Interviewer: What chemical problem does this site on RuvA, the Holliday junction branch migration subunit from Salinibacter ruber, pose for an antibody?

Designer: It mixes lysines and arginines with acidic residues and glycine-bearing loops. A binder has to accommodate charged tips, cover the greasy stems beneath them, and find hydrogen-bond partners for exposed backbone.

Interviewer: The target sequence is: MIDYVSGTLVDKTTDSALVDVNGLGYRVHVPTSTYKRLPDTDEEVTLHTYHYLREDDESLYGFATKAERTVFETMTGVSRVGPKLALSALSAMTPTELRDHVMEGDKSRLTQISGVGTKTADRLIVELRDRLADLDVLEDTSPLSGGSDARAEARADALEALTELGLSKADAERSIRQVLRDNAGIQSADELVRRALKADQE

The starting antibody Fv is: VH: QVQLQESGPGLVRPSQTLSLTCTVSGYSISSDYVWSWVRQPPGRGLEWIGVIYYRGKTTYNPSLKSRVTMLRDTSKNQFSLRLSSVTAADTAVYYCARDDYYYTGGDWWDAFDIWGQGSLVTVSS VL: DIQMTQSPSSLSASVGDRVTITCRASQSISSWLNWYQQKPGKAPKLLIYAASSLQSGVPSRFSGSGSGTDFTFTISSLQPEDIATYYCQQHYDHPLTFGQGTKVEIK

This is the structural model for those sequences.
Amino acid sequence: MIDYVSGTLVDKTTDSALVDVNGLGYRVHVPTSTYKRLPDTDEEVTLHTYHYLREDDESLYGFATKAERTVFETMTGVSRVGPKLALSALSAMTPTELRDHVMEGDKSRLTQISGVGTKTADRLIVELRDRLADLDVLEDTSPLSGGSDARAEARADALEALTELGLSKADAERSIRQVLRDNAGIQSADELVRRALKADQE
Amino acid sequence: QVQLQESGPGLVRPSQTLSLTCTVSGYSISSDYVWSWVRQPPGRGLEWIGVIYYRGKTTYNPSLKSRVTMLRDTSKNQFSLRLSSVTAADTAVYYCARDDYYYTGGDWWDAFDIWGQGSLVTVSS
Amino acid sequence: DIQMTQSPSSLSASVGDRVTITCRASQSISSWLNWYQQKPGKAPKLLIYAASSLQSGVPSRFSGSGSGTDFTFTISSLQPEDIATYYCQQHYDHPLTFGQGTKVEIK
Repeated sequence: MIDYVSGTLVDKTTDSALVDVNGLGYRVHVPTSTYKRLPDTDEEVTLHTYHYLREDDESLYGFATKAERTVFETMTGVSRVGPKLALSALSAMTPTELRDHVMEGDKSRLTQISGVGTKTADRLIVELRDRLADLDVLEDTSPLSGGSDARAEARADALEALTELGLSKADAERSIRQVLRDNAGIQSADELVRRALKADQE
Repeated sequence: QVQLQESGPGLVRPSQTLSLTCTVSGYSISSDYVWSWVRQPPGRGLEWIGVIYYRGKTTYNPSLKSRVTMLRDTSKNQFSLRLSSVTAADTAVYYCARDDYYYTGGDWWDAFDIWGQGSLVTVSS
Repeated sequence: DIQMTQSPSSLSASVGDRVTITCRASQSISSWLNWYQQKPGKAPKLLIYAASSLQSGVPSRFSGSGSGTDFTFTISSLQPEDIATYYCQQHYDHPLTFGQGTKVEIK
């Protein structure tokens, strides 16, 4: 299928981009997070794309990062999650936040997605928990993201240390995620490991 | 083709536990639907009691949560309702229903598409 | 809890009349609004889902519209078999809630 489009940005709206690729105009639907990262018109743009094809629905969706595309594909691969809901989720939160809220069953955060009440939040948790558990690429590290690599490095170092101490990768990620929810300011790998081991003992 | 049938005692004494079973035929309750109990006091409107998902998760009406338990028995293709410490206010027709989903406009939508015939439960001495 | 308010609570109309029932949610529910018909002594029957989509097998004289907080249900030409109580129901938040019902009678 079409894996990316790269060309001149001809037009943009809050939910779409028109990309000219050597005389072919691709209308690409985008989440708000990708819209905000689009350049000015007449500049070059590359979007990671997903060609959504159903018997009665054919559209091209585009994302600033591969993580966003992966989450969109995972979500729409579930029979009870449609492309509009998947775009709304990615417009409201990062891939990592979405995975964490689904894994933790955090309905109050999921209802912050436009058009999502507690009934739909329950459906997202039920349908997506197993599908999102194995995704490793949910950190938003695209070149368009600003931010410090120190937190990412500390988390990566802590994950490696915990797995060397005998935790599975899934258990180590879960423990680190819990520690960071409780203490968001931690940037030391040693402190993450120490607190994660204490949480695991309990 | 899919049918839901409520069964259980029609009379329950105050302070006892109301117990109802919904038998599903023509479809497996462990597939991919959500199953619900809804009640209707005589001459009054409908009140949602709770749901049980095909994977076993439950969510209850907060007004009843402390007294309600829903379970499923996949070997009998049944799901059940228990309501403890009943009073006369719990007298109602009890319906089981299937929460089905529909694709339109790029989204999936939910509704109760199949209902049982209803079972009247009277709470009386 | 999201309160659903139907209007009117009852109505009488002649065969062939256009009947309109309104439903208001106490907060936005997007288009998560269903309509059910309940005939005396029977279980509710789904007519409309997603505010405006007609359930399979339901006659085209039934329709729905609205989004957000204000919804409308219409019978374009009332038939004798349409005597029933009609309920709106939100599927947006738990607890799921119904309107109080609108009883429709002939004459």

How should I read the comparisons?

Designer: Every structure here is modelled, and every binding outcome is a prediction drawn from it, not a measurement. Each variant is made from the best design so far, called the reference, and compared with it. Numbering runs sequentially along each chain. Antibody residues carry VH or VL, and the rest belong to the target.

Interviewer: Is there any binding penalty from VH W108H together with VL S30H?

Designer: None is predicted, and no bonus either, so neither edit is kept. In CDR-H3, VH W108 rests against the target's R80 and V81, and its backbone hydrogen-bonds to R123. Histidine loses that bond but keeps the packing, extends it to G82, and bonds to R54 and the backbone of S79 and G82. VL H30 lies against G115, which serine only grazes, while VH Y53 loses contact with V126. These changes may offset one another.

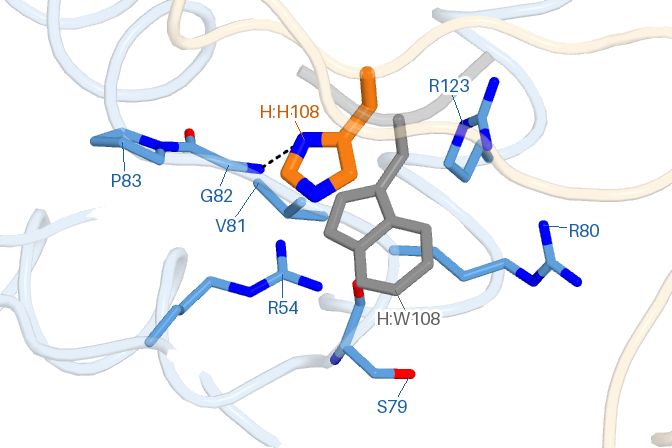
VH W108H is shown near R54, S79 to P83 and R123, with the old side chain gray, the new one orange and target residues blue. Only one of the repeated predictions is pictured each time, with dashes for its possible hydrogen bonds; the discussion ignores those that don't recur across predictions.

Interviewer: Is pairing VH V51Y with VH W108Y likely to hurt the interaction?

Designer: No, it is predicted to help greatly, and this variant becomes the reference. In CDR-H2, VH V51 has no lasting target contact, whereas tyrosine reaches K119. VH Y108 lies along the loop from S79 to G82, trading the R123 bond for bonds to R54 and the S79 backbone. Tyrosine's ring and hydroxyl plausibly suit this partly polar surface, but the edits arrive together, so neither can take the credit alone.

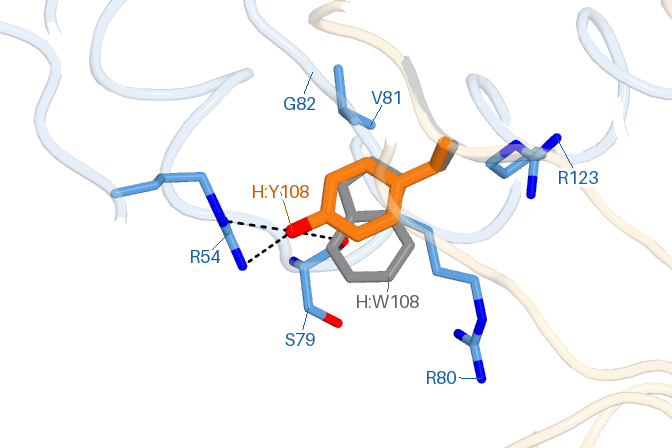
VH W108Y is shown with target residues R54, S79 to G82 and R123.

Interviewer: Is it fair to say that the VH D99Q variant outperforms the reference?

Designer: No, predicted performance is on par, and aspartate stays. VH D99 forms a salt bridge with K119, while glutamine finds no steady partner. VH D110 also pairs with that lysine and now packs against it, which may cushion the loss.

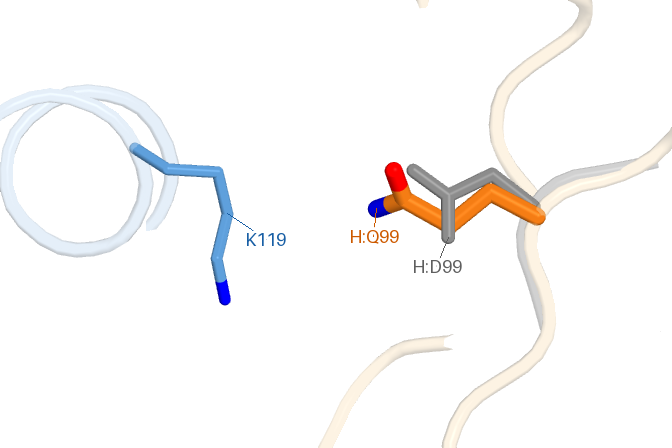
VH D99Q is shown with target residue K119.

Interviewer: Is VH D100R bad news for binding?

Designer: Yes, predicted binding suffers badly, and the edit is dropped. VH D100 has no stable target contact, and the arginine variant cannot be placed reliably on the target, so contacts do not explain the result. Reversing the charge might disturb CDR-H3 or repel this basic site.

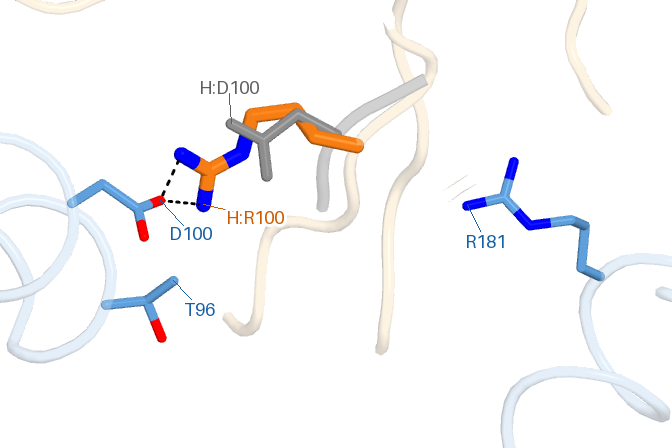
VH D100R is shown with the old binder laid onto the new pose, alongside the target's T96, D100 and R181.

Interviewer: Describe how the VL D93L variant binds compared with the reference.

Designer: It is predicted to bind far more weakly, so aspartate remains. In CDR-L3, VL D93 hydrogen-bonds to both the backbone and the side chain of T118. Leucine's side chain can do neither. That is a plausible cause, although the variant's position is too uncertain to reveal new contacts.

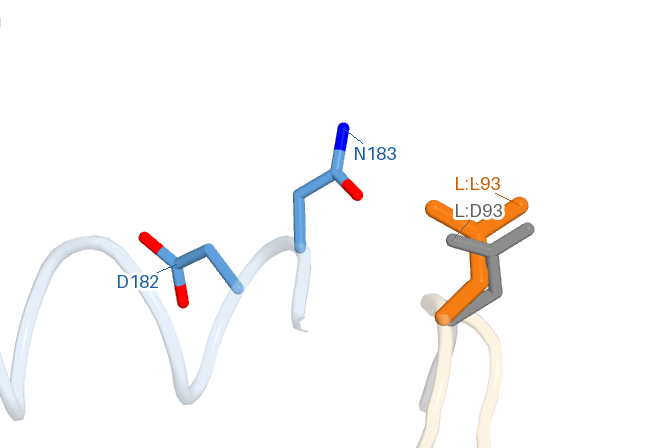
VL D93L is shown with the old binder laid onto the new pose, alongside target residues D182 and N183.

Interviewer: Does VL Y92W reduce binding?

Designer: Yes, the prediction is a sharp reduction, and tyrosine stays. VL Y92 covers G115, V116 and G117, while its backbone bonds to the backbone of T118 and K119. With tryptophan, no trustworthy bound arrangement emerges. The larger ring may not fit against that loop while leaving the backbones aligned.

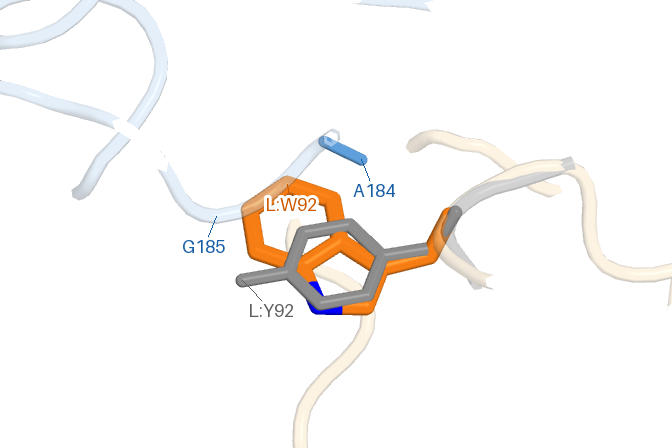
VL Y92W is shown with the old binder laid onto the new pose, alongside target residues A184 and G185.

Interviewer: Any binding penalty from VL H94S?

Designer: None is expected, nor any bonus, so the reference stands. Serine keeps the backbone hydrogen bond to T118 but gives up histidine's packing against T118, K119 and D122. Elsewhere, VL D93 settles against T118 and VH Y101 against S79, while VH T59 loses its bond to D122. Histidine's packing appears dispensable.

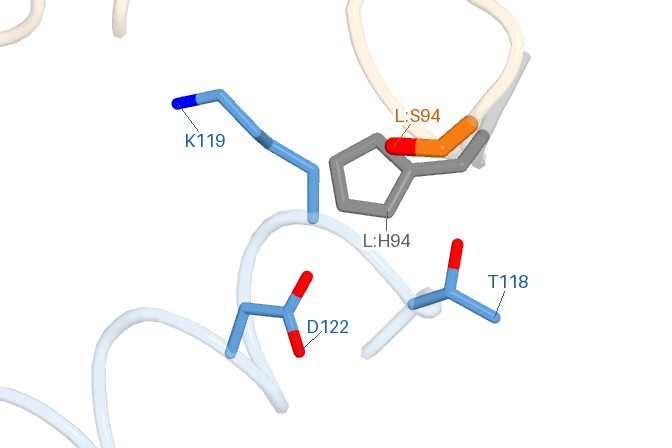
VL H94S is shown with target residues T118, K119 and D122.

Interviewer: Is VL H94Y likely to hurt the interaction?

Designer: No, it is predicted to help slightly, and it joins the reference. Tyrosine preserves the backbone bond to T118 and the packing against T118, K119 and D122, and adds a hydrogen bond to D122. A hydroxyl is a good donor for a carboxylate, which may account for the small gain.

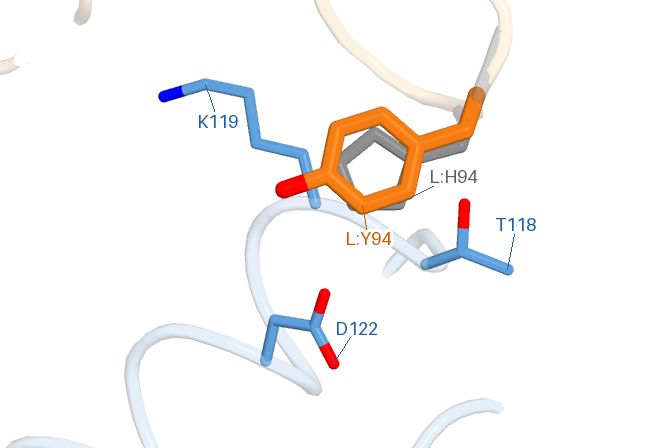
VL H94Y is shown with target residues T118, K119 and D122.

Interviewer: Would you say the VH V34W variant outperforms the reference?

Designer: No, its computed binding is on par, and it is not carried forward. In CDR-H1, VH V34 only brushes R80, whereas tryptophan leans on it. VH Y51 gains a hydrogen bond to K119, but the bonds from VH Y54 to E127 and from VH Y108 to R54 disappear, perhaps cancelling the benefit.

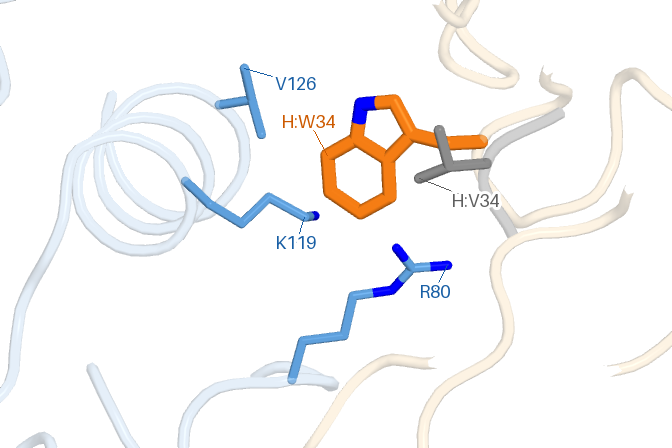
VH V34W is shown with target residues R80, K119 and V126.

Interviewer: Plainly, is VH V34F bad news for binding?

Designer: No, the prediction is neutral, and the reference is unchanged. Phenylalanine reaches beyond valine to touch R80, K119 and R123. However, VH D110 loses its salt bridge to R123, and the bonds from VH Y54 to E127 and from VL D93 to the T118 side chain go too. The added contact seems to come at its neighbours' expense.

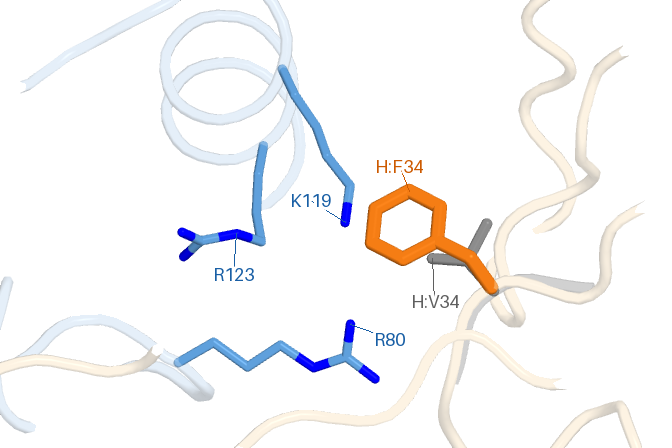
VH V34F is shown with target residues R80, K119 and R123.

Interviewer: How does the VH V34Y variant bind compared with the reference?

Designer: It is predicted to bind more tightly, and it becomes the reference. Tyrosine packs against R80 and K119. Around it, R80 exchanges a salt bridge with VH D32 for one with VH D110 and gains a bond to the VH D99 backbone, while VH Y53 meets R123. Since tryptophan and phenylalanine bring no gain, a ring alone seems insufficient. Tyrosine may fit the polar network better, and unlike those two it preserves the bond from VH Y54 to E127.

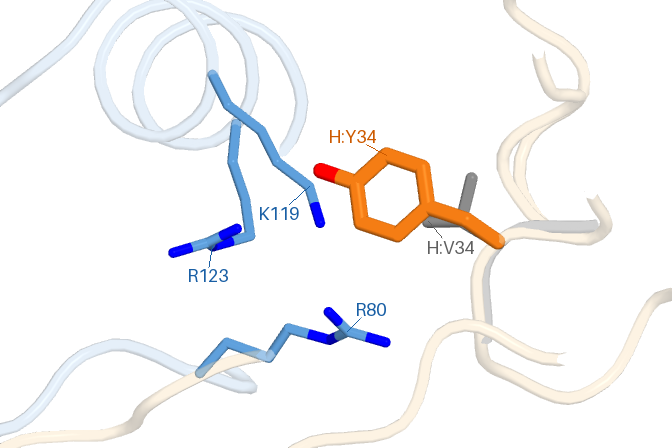
VH V34Y is shown with target residues R80, K119 and R123.

Interviewer: Does VL Y94D reduce binding?

Designer: No, predicted binding holds, though tyrosine is retained. Aspartate keeps the backbone bond to T118 and contact with K119, but loses the other packing and the D122 bond, and puts a negative charge near D122. The positive K119 may soften that repulsion. As with serine, the tolerance suggests that this side chain matters only modestly.

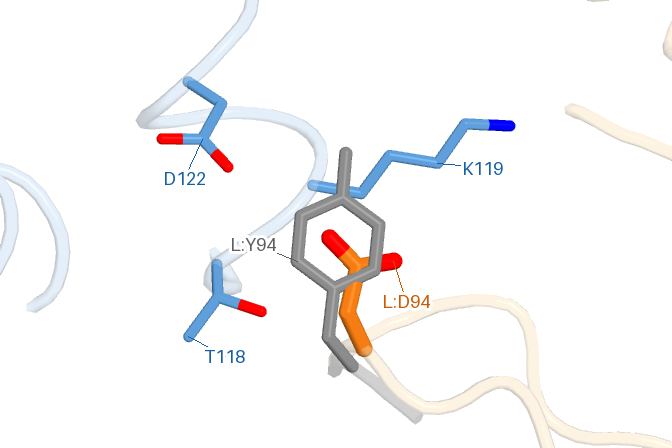
VL Y94D is shown with target residues T118, K119 and D122.

Interviewer: Any binding penalty from VH Y103H?

Designer: Yes, a penalty is predicted, so the edit is left out. VH Y103 nestles against R54, D57 and P83 and hydrogen-bonds to D57. Histidine still touches R54 but bonds to the target's Y52 and D56 instead, and VH Y108 loses its bond to R54. The new bonds apparently cannot replace tyrosine's reach and broader packing.

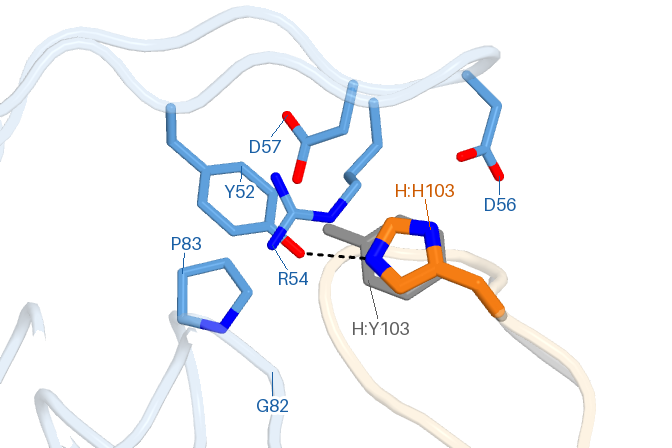
VH Y103H is shown with target residues Y52, R54, D56, D57, G82 and P83.

Interviewer: Is VL Y92S likely to hurt the interaction?

Designer: Yes, it is expected to weaken binding, and the reference stands. Serine keeps the backbone bonds to T118 and K119 but no longer covers G115, V116 and G117. Taken with the tryptophan result, this suggests that the loop wants a side chain of about tyrosine's size and shape.

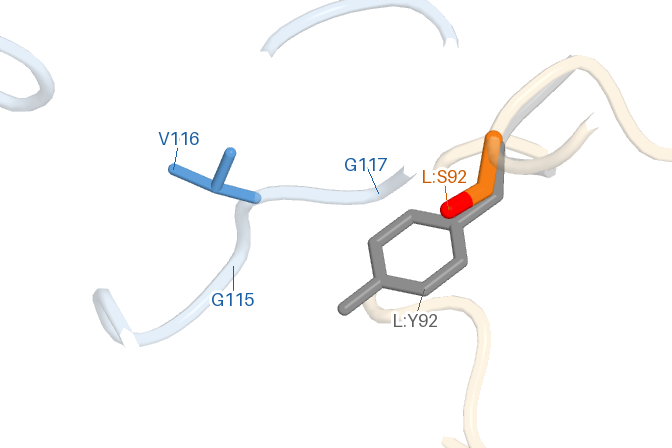
VL Y92S is shown with target residues G115, V116 and G117.

Interviewer: Which design ranks best overall?

Designer: The one carrying VH V34Y, VH V51Y, VH W108Y and VL H94Y. It is predicted to bind far better than the start, and its interface is modelled with confidence.

Its sequence is: VH: QVQLQESGPGLVRPSQTLSLTCTVSGYSISSDYYWSWVRQPPGRGLEWIGYIYYRGKTTYNPSLKSRVTMLRDTSKNQFSLRLSSVTAADTAVYYCARDDYYYTGGDYWDAFDIWGQGSLVTVSS VL: DIQMTQSPSSLSASVGDRVTITCRASQSISSWLNWYQQKPGKAPKLLIYAASSLQSGVPSRFSGSGSGTDFTFTISSLQPEDIATYYCQQHYDYPLTFGQGTKVEIK

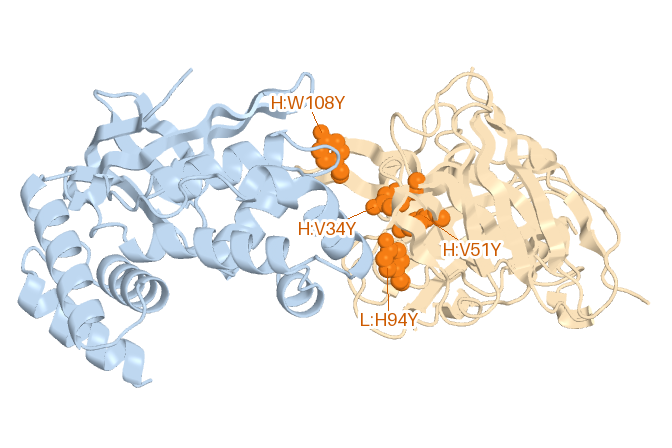
The whole final complex is shown with the target pale blue, the binder pale orange and side chains that differ from the start as orange spheres.

Interviewer: What does this target want from a binder?

Designer: The predictions favor tyrosines against its charged side chains and open loops, supported by acidic partners. VH Y34 covers R80 and K119, while VH Y51 and VH Y108, favored as a pair, meet K119 and the R80 loop. VH D110 bridges R80, K119 and R123. VH Y103 supplies a ring and hydroxyl beside R54 and D57. In CDR-L3, the predictions favor the ring of VL Y92 over G115 to G117, and a hydrogen-bond acceptor at VL D93 for T118.

VH position 99 tolerates glutamine, and VL position 94 is permissive, with a slight preference for tyrosine. The predictions argue against arginine at VH 100, histidine at VH 103, leucine at VL 93, and either tryptophan or serine at VL 92. They favor added packing that fits with the surrounding hydrogen bonds and salt bridges.